# Antibody Fv variants against Pdzd8

The target was PDZ domain-containing protein 8 (Pdzd8) from Drosophila melanogaster.

Target sequence, whose residues carry no prefix: HQESLRRASALVSLNFVMQFLFHEFKNSNRVRKWFYRKLSIELDELISKTTTGKLLDKLTIKELELGDQFPDVKSLSVHNVELDKDEQRIENLDLLLDINYVGNFTTSIDADMVLGKKGSITLRVKQLSGMARLQFTRKPYTHWSISFLGDPELILDIESKYQGRQMQSNITNLISNQIRKAVRRKHTLPNYKLRYKP

Starting Fv, with heavy (H:) and light (L:) chains each numbered sequentially: VH: QVQLVQSGAEVKKPGASVKVSCKASGYTFTAWAIHWVRQAPGQGLEWIGYIIPMWGRPNYNQKFENRVTMTRDTSTSTAYMELSRLRSEDTAVYYCARASYHSSSYEYFDYWGQGTTLTVSS VL: DIQMTQSPSSLSASVGDRVTITCKASQSVRFSGDSYMNWYQQKPGKAPKLLIYDASNLQSGVPSRFSGSGSGTDFTLTISPVQAEDFATYYCQQSYDDPYTFGAGTKLELK

Predicted complex (target, then binder):
């Protein structure tokens, strides 16, 4: 009973500190530049992988808001730790986190299309929750990665326009499907992909 | 009413190419993905890939990636699938199908073309 | 690739019977609470027709005697009561990951 109260207090303290740091630093130029750069890389990869029938001329990030909350950590445990044979240096570290995010991360992207056509998409993450594995490893090279185990919950609010008019709900649902499929492929086991540490 | 009308039967020799058309009507062609699925005689269904007409971006089953080309013509509301270097194993009925997406973003094929029979024989 | 195993491959039934067809995925097709599993009916010489999407949702215009259940890896299509027009081949299909795959089919025949 007393031990479970101490664990609950530690998690409350962790979440308080993380929320505090998030609100202190979310508007810093360095943090915003980092997120902007990461999103820009993803957008450039999308454009560069389209080789036939290319319809996009330019993608512009019009809005990037980190939201009003840091992910809430409901549990945290060390799943695995492996040390160097002769040193106390970590070779592998697996952390399991049960997270719940409702912070409304928002990004708006404008598309300049061929023949002078204009499109835009606003994406808001309303919920992202589930058990996540955060892994540090030195092999084959030093990096961190994150992936969801099992069946995470992902709720998106998407608004899209074409030539200034709201797009049909089916095309909005198609965009959502593509985003959710990308999450499954990049950040959900067994389809996990390695990400290089920034 | 949604309708997908495909081109007629084809007979080809090994090594040739075939191009199948799928003309859509009764809905906004550009707003719905078109998938291609084939069925060999007496066999089940095999997914080939899809194209999103608004973007013209195809995605192919890796099995067919070096032999298949999917295109569309938005002015005629028609999708095309071309399969090259044909083999006898490509003998099948080829279907186009419209993909629908529910608000939770799961995908299903709600309307299908009538099918195009391809026979590949020497 | 996700393998879809349907059973049985064929079955015989009389009009009025209750029929159950199963489909097993080689890995979970569940994401964010949805099961990416669809059921189709195909009559000879015809294109497939959608019956059930997202494991259990009945497509518009499909009679309520068709129902679907299951999640994750194990799925069931039930027809009760079987009608004369239901003798056909039934396919399950996952839309979770590329390549999309279908079960081998279950042929429902008149006894």
């Amino acid at each position: 009973h007393q031990e479970s109260l101490r664990r609950a207090s530690a998690l409350v303290s962790l979440n308080f500190v993380m929320q505090f740091l998030f609100h202190e630093f979310k508007n810093s130029n360095r943090v915003r530049k980092w997120f902007y750069r990461k999103l820009s890389i993803e957008l450039d990869e999308l454009i560069s992988k389209t080789t036939t029938g290319k319809l996009l001329d330019k993608l512009t990030i019009k809005e990037l808001e980190l939201g009003d909350q840091f992910p809430d950590v409901k549990s945290l445990s060390v799943h695995n730790v492996e040390l160097d044979k002769d040193e106390q240096r970590i070779e592998n570290l697996d952390l399991l986190l049960d997270i719940n995010y409702v912070g409304n991360f928002t990004t708006s992207i404008d598309a300049d299309m061929v023949l002078g056509k204009k499109g835009s998409i606003t994406l808001r993450v309303k919920q992202l929750s589930g058990m996540a594995r955060l892994q540090f490893t030195r092999k084959p090279y030093t990096h961190w990665s994150i992936s969801f185990l099992g069946d995470p919950e992902l709720i998106l609010d998407i608004e899209s326009k074409y030539q200034g008019r709201q797009m049909q709900s089916n095309i909005t649902n198609l965009i959502s499907n593509q985003i959710r499929k990308a999450v499954r492929r990049k950040h959900t086991l067994p389809n996990y992909k390695l990400r290089y540490k920034p | 009413q949604v309708q997908l009308v495909q081109s007629g039967a084809e007979v080809k020799k090994p090594g040739a190419s075939v191009k199948v058309s799928c003309k859509a009507s009764g809905y906004t062609f550009t707003a719905w993905a078109i998938h291609w699925v084939r069925q060999a005689p007496g066999q089940g269904l095999e997914w080939i890939g899809y194209i999103i007409p608004m973007w013209g971006r195809p995605n192919y089953n890796q099995k067919f990636e070096n032999r298949v080309t999917m295109t569309r013509d938005t002015s005629t509301s028609t999708a095309y699938m071309e399969l090259s270097r044909l083999r006898s194993e490509d003998t099948a009925v080829y279907y186009c199908a419209r993909a629908s997406y529910h608000s939770s973003s799961y995908e299903y094929f709600d309307y299908w073309g009538q099918g195009t029979t391809l026979t590949v024989s020497s | 690739d996700i393998q879809m195993t349907q059973s049985p491959s064929s079955l015989s039934a009389s009009v009025g019977d209750r029929v159950t067809i199963t489909c097993k995925a080689s890995q979970s097709v569940r994401f964010s609470g949805d099961s990416y599993m669809n059921w189709y009916q195909q009559k000879p010489g015809k294109a497939p027709k959608l019956l059930i999407y997202d494991a259990s949702n009945l497509q518009s215009g499909v009679p309520s005697r068709f129902s679907g259940s299951g999640s994750g890896t194990d799925f069931t299509l039930t027809i009760s009561p079987v009608q004369a027009e239901d003798f056909a081949t039934y396919y399950c299909q996952q839309s979770y990951d590329d390549p999309y795959t279908f079960g081998a089919g279950t042929k429902l025949e008149l006894k």

All structures and verdicts on binding came from computed predictions of the interface, not from measurement.

Trial 1. H:P58Y + H:Y101I scored far below the starting design, which remained the running best. In CDR-H3, H:Y101 had lain against target helix residues N173, L174 and N177, with backbone hydrogen bonds to N170 and N173. H:P58 in CDR-H2 had only grazed T52. The variant could not be placed reliably. Loss of the broad aromatic face at H:101 seemed the likelier cause, although neither swap was tested alone.

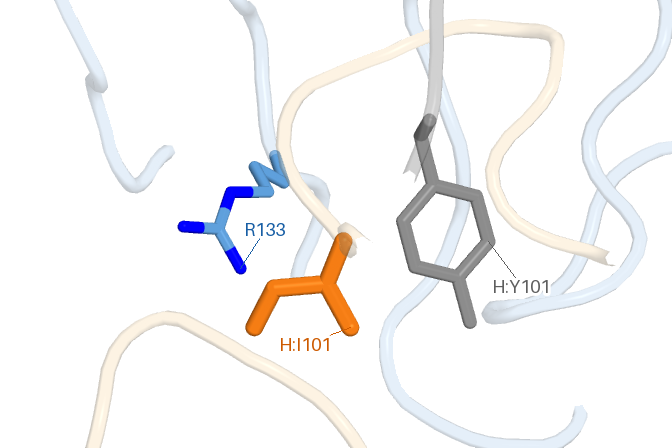
H:Y101I and target R133, with the earlier binder overlaid on the new pose, the old side chain in gray, the new in orange and the target in blue. These views use one predicted model apiece and draw its polar contacts as dashes; the text goes by what most predictions agree on, which may be fewer bonds.

Trial 2. H:R57E + H:S104D + H:S105H fell far below the running best and was dropped. H:S105 in CDR-H3 had nestled against target S176 and N177 and hydrogen-bonded to them. Its neighbor H:S104 had brushed R180, and H:R57 in CDR-H2 had skimmed T50 and Q178. No dependable pose emerged. Histidine may have been too bulky so near the helix, but the added negative charges could also have contributed.

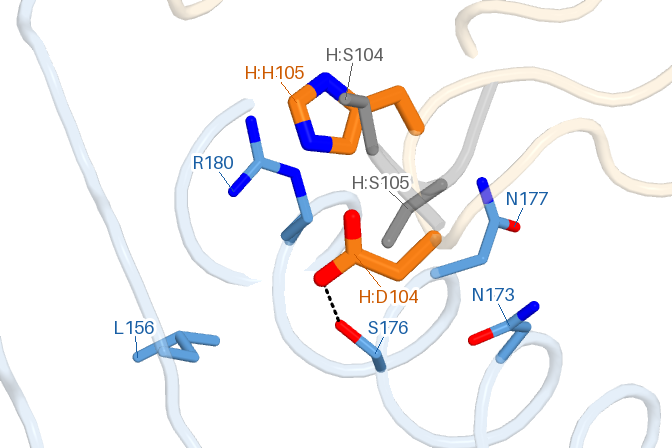
H:S105H and H:S104D with target L156, N173, S176, N177 and R180.

Trial 3. With the single swap L:D98Y, the design scored far below the running best. This CDR-L3 aspartate had formed salt bridges with target K181 and R185, and without it the binder's position became uncertain. A large, neutral tyrosine presumably could not stand in for a carboxylate facing this basic stretch of helix, so aspartate stayed.

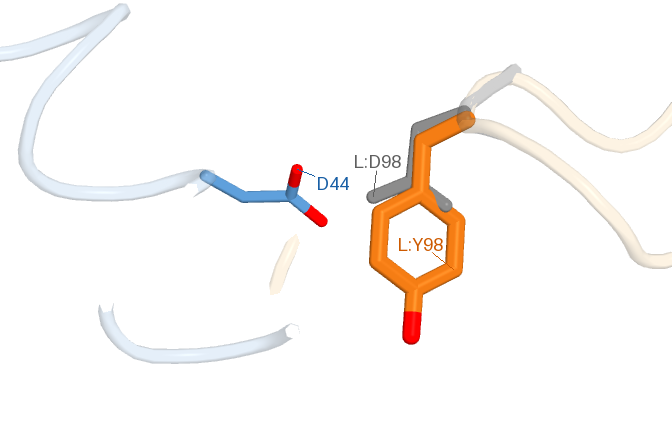
L:D98Y and target D44, with the earlier binder overlaid on the new pose.

Trial 4. H:A31S + H:A33V + H:H102D scored slightly above the running best and replaced it. In CDR-H1, H:S31 kept the backbone hydrogen bond to target N170 and added a side-chain bond to Q168, while H:V33 packed against L174, which alanine had scarcely reached. H:D102 in CDR-H3 made the same backbone bond to N173 as histidine had. The new hydroxyl and fuller hydrophobic contact were plausible sources of the small gain, but no swap could be credited individually.

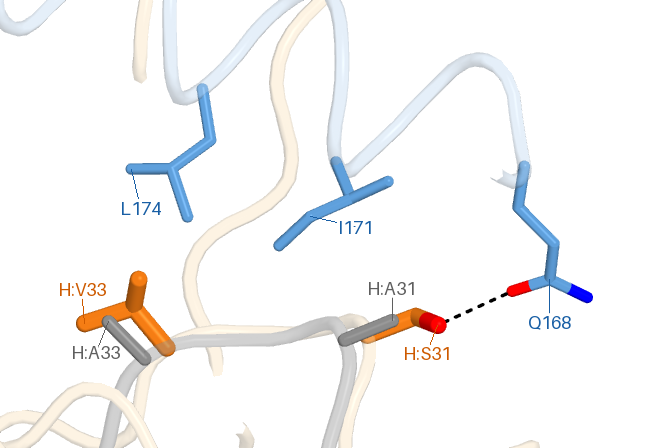
H:A31S and H:A33V with target Q168, I171 and L174.

Trial 5. H:E107T came in far below the running best and was discarded. The CDR-H3 glutamate had made only glancing contact with target N177, yet the threonine variant gave no trustworthy pose. The contacts did not explain so large a loss; a role in shaping the loop was one possibility.

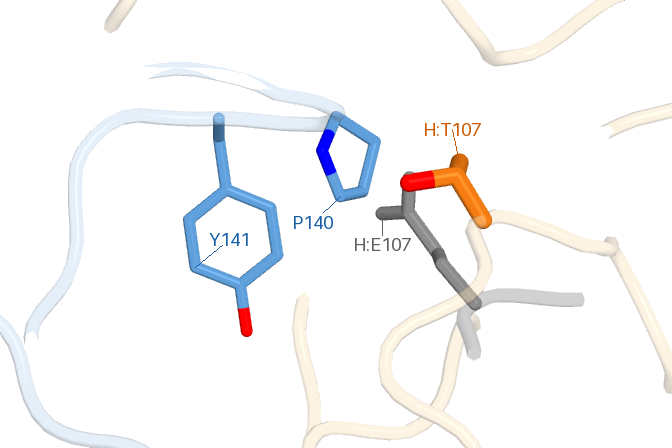
H:E107T and target P140 and Y141, with the earlier binder overlaid on the new pose.

Trial 6. The pair H:D102H + L:S32T scored far below the running best and was not kept. L:S32 in CDR-L1 had fitted against target E153 while hydrogen-bonding to D151 and the backbones of P152 and L154. H:D102 had bonded to N173 through its backbone. The new contacts could not be assigned with confidence. Since the starting design had accommodated H:H102, suspicion fell on threonine, whose extra methyl group may have crowded the close approach to the target strand.

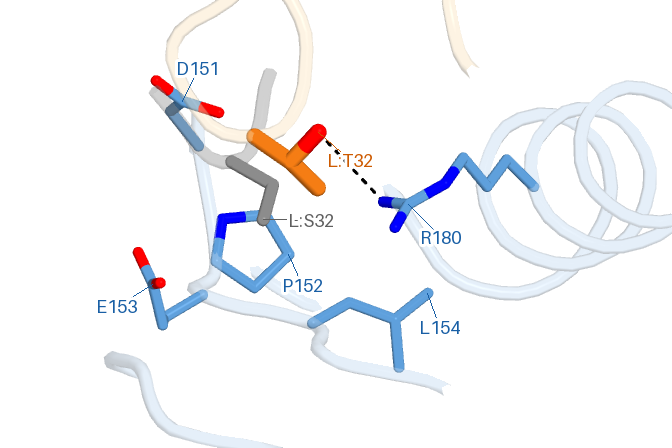
L:S32T with target D151, P152, E153, L154 and R180.

Trial 7. H:Y101W put the design far below the running best, and tyrosine was retained. The packing on target N173, L174 and N177 and the backbone bonds to N170 and N173 gave way to an unreliable pose. Aromatic character alone was evidently insufficient. Together with the isoleucine variant in trial 1, this suggested a site suited to tyrosine's particular size and shape.

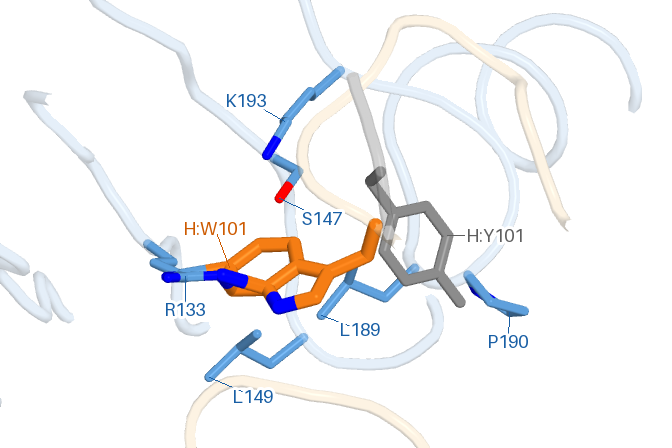
H:Y101W and target R133, S147, L149, L189, P190 and K193, with the earlier binder overlaid on the new pose.

Trial 8. H:W32Y scored above the running best and was carried forward. Tryptophan at this CDR-H1 position had rested on target Q168 and N170, whereas tyrosine rested on N170 alone. Across the interface, L:F31 regained a contact with V183 seen in the starting design. The local contacts did not account for the improvement, though the smaller ring may have let the Fv settle more comfortably along the helix.

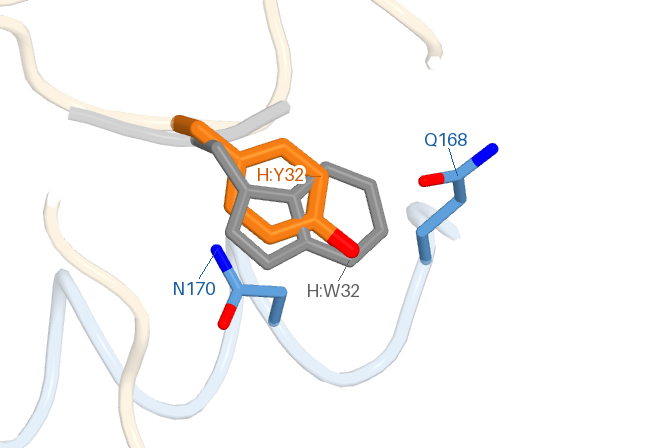
H:W32Y with target Q168 and N170.

Trial 9. H:M54L scored about level with the running best, which stood. Leucine in CDR-H2 packed against target I171, which methionine had only brushed. H:S31 also reached I171, and H:W55 exchanged its contact with I175 for packing on L55 and a backbone hydrogen bond to T52. One hydrophobic side chain apparently served as well as the other, rearranging contacts without a net benefit.

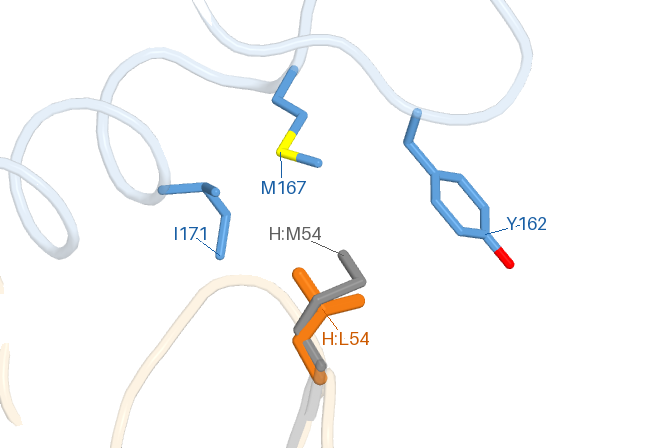
H:M54L with target Y162, M167 and I171.

Trial 10. H:D102T + L:F31Q landed below the running best and was set aside. H:T102 preserved the backbone bond to target N173. In CDR-L1, L:F31 had covered P152, L154, R180, V183 and R184; glutamine hydrogen-bonded to D151, R180 and R184 but abandoned the nonpolar residues. Other hydrogen bonds came and went, with H:Y50 losing its bond to Q178, and the salt bridge from L:R30 to D151 disappeared. New polar contacts probably did not repay the lost hydrophobic packing, although the heavy-chain swap could not be cleared.

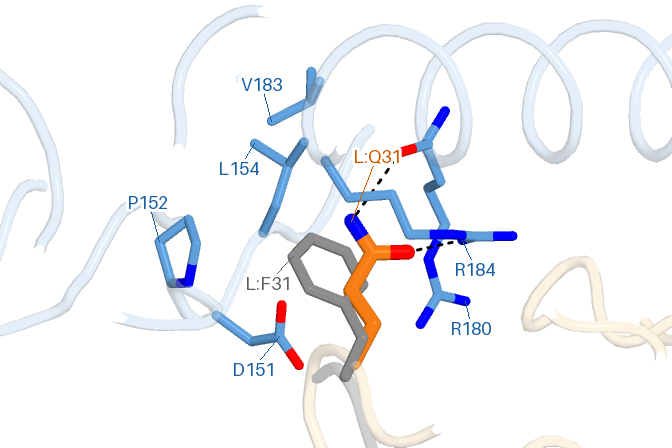
L:F31Q with target D151, P152, L154, R180, V183 and R184.

Trial 11. H:R57F + H:S105G scored above the running best and took its place. Where arginine had hardly met target T50, H:F57 packed against T52 and L55, and nearby H:W55 traded I175 for Y162. H:G105 gave up serine's packing and its hydrogen bond to S176 but kept the backbone bond to N177. The phenyl ring may have engaged an underused nonpolar patch, or glycine may have eased the fit against the helix; their contributions were not separated.

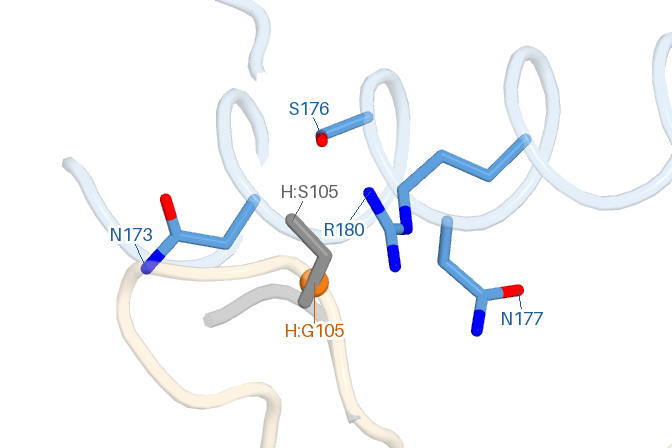
H:S105G with target N173, S176, N177 and R180.

Trial 12. After H:W55V, the design scored roughly even with the running best, and the swap was not adopted. The CDR-H2 tryptophan had spanned target M113, Y162, M167 and I171, while valine reached only Y162. Meanwhile H:M54 picked up M167, H:F57 picked up L56, and the H:S104 backbone bonded to R180. These gains may have compensated, making the large ring more dispensable than its contacts implied.

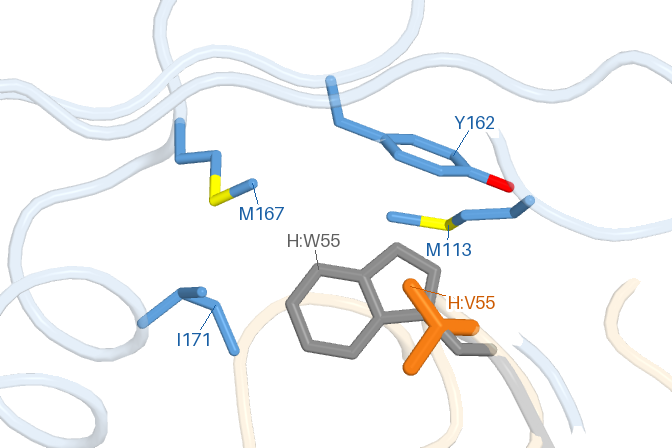
H:W55V with target M113, Y162, M167 and I171.

Trial 13. L:F31I scored below the running best, so phenylalanine stayed. Isoleucine lay against target R180, K181 and R184, with a backbone bond to R180, but no longer reached P152, L154 or V183. Heavy-chain contacts shifted too, and the hydrogen bonds to Q168 and Q178 were lost. Glutamine had vacated the same nonpolar patch, which suggested that the site called for the ring's reach and flat shape as well as its hydrophobicity.

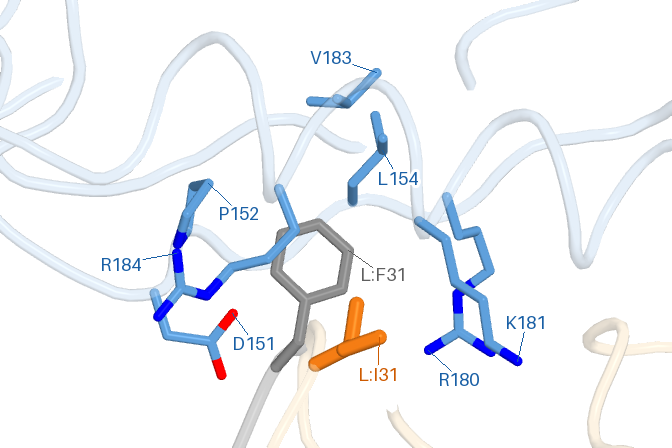
L:F31I with target D151, P152, L154, R180, K181, V183 and R184.

Trial 14. H:M54V + H:P58H scored about on a par with the running best and did not displace it. H:V54 packed against target Y162 and M167, where methionine had merely skimmed Y162 and I171. H:H58 kept the backbone bond to T51 and added packing and a side-chain hydrogen bond there, while H:W55 moved from M167 to I175. The extra contacts brought no clear advantage, perhaps because this part of CDR-H2 could adopt several comparable arrangements.

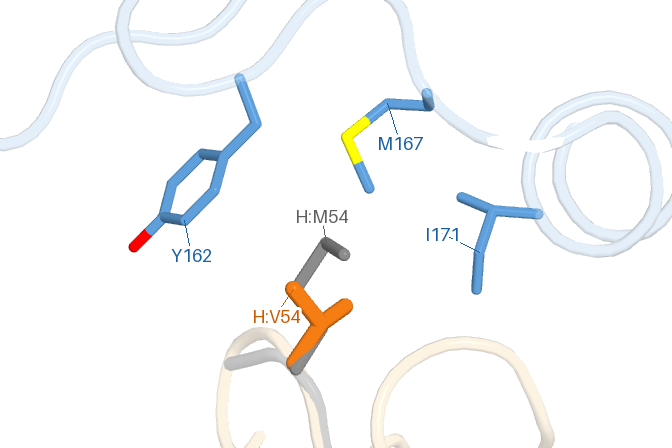
H:M54V with target Y162, M167 and I171.

The best design overall came from trial 11 and carried H:A31S + H:W32Y + H:A33V + H:R57F + H:H102D + H:S105G. It scored far above the starting design, and its interface was predicted with confidence.

Final sequences: VH: QVQLVQSGAEVKKPGASVKVSCKASGYTFTSYVIHWVRQAPGQGLEWIGYIIPMWGFPNYNQKFENRVTMTRDTSTSTAYMELSRLRSEDTAVYYCARASYDSSGYEYFDYWGQGTTLTVSS VL: DIQMTQSPSSLSASVGDRVTITCKASQSVRFSGDSYMNWYQQKPGKAPKLLIYDASNLQSGVPSRFSGSGSGTDFTLTISPVQAEDFATYYCQQSYDDPYTFGAGTKLELK

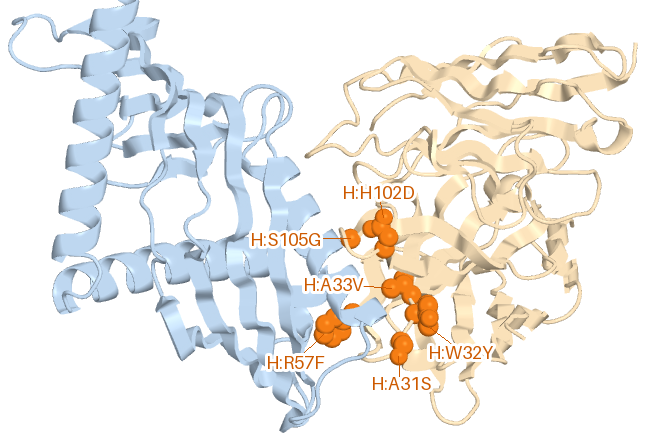
The whole final complex, with the target in pale blue, the binder in pale orange and side chains that differ from the start as orange spheres.

The predictions favored a binder that followed the target helix from N170 to R185 and also held the segment from D151 to L154. Three side chains stood out when replaced singly: tyrosine at H:101 against N173, L174 and N177, phenylalanine at L:31 over P152, L154 and V183, and aspartate at L:98 facing K181 and R185. In the final model, L:D34 and L:D97 extended the charge pairing to R180 and R185, and a small serine at L:32 appeared to suit the target backbone.

Around that core, the predictions preferred tyrosine to tryptophan at H:32. They also favored, as groups, H:S31 with H:V33 and H:D102, and H:F57 with H:G105. H:54 and H:55 accepted other hydrophobic side chains with little change. The swaps to avoid, by these predictions, were those that reshaped H:Y101 or L:F31, removed the charge at L:98 or replaced H:E107 despite its slight contact, and, less certainly, those that added bulk at L:32 or H:105.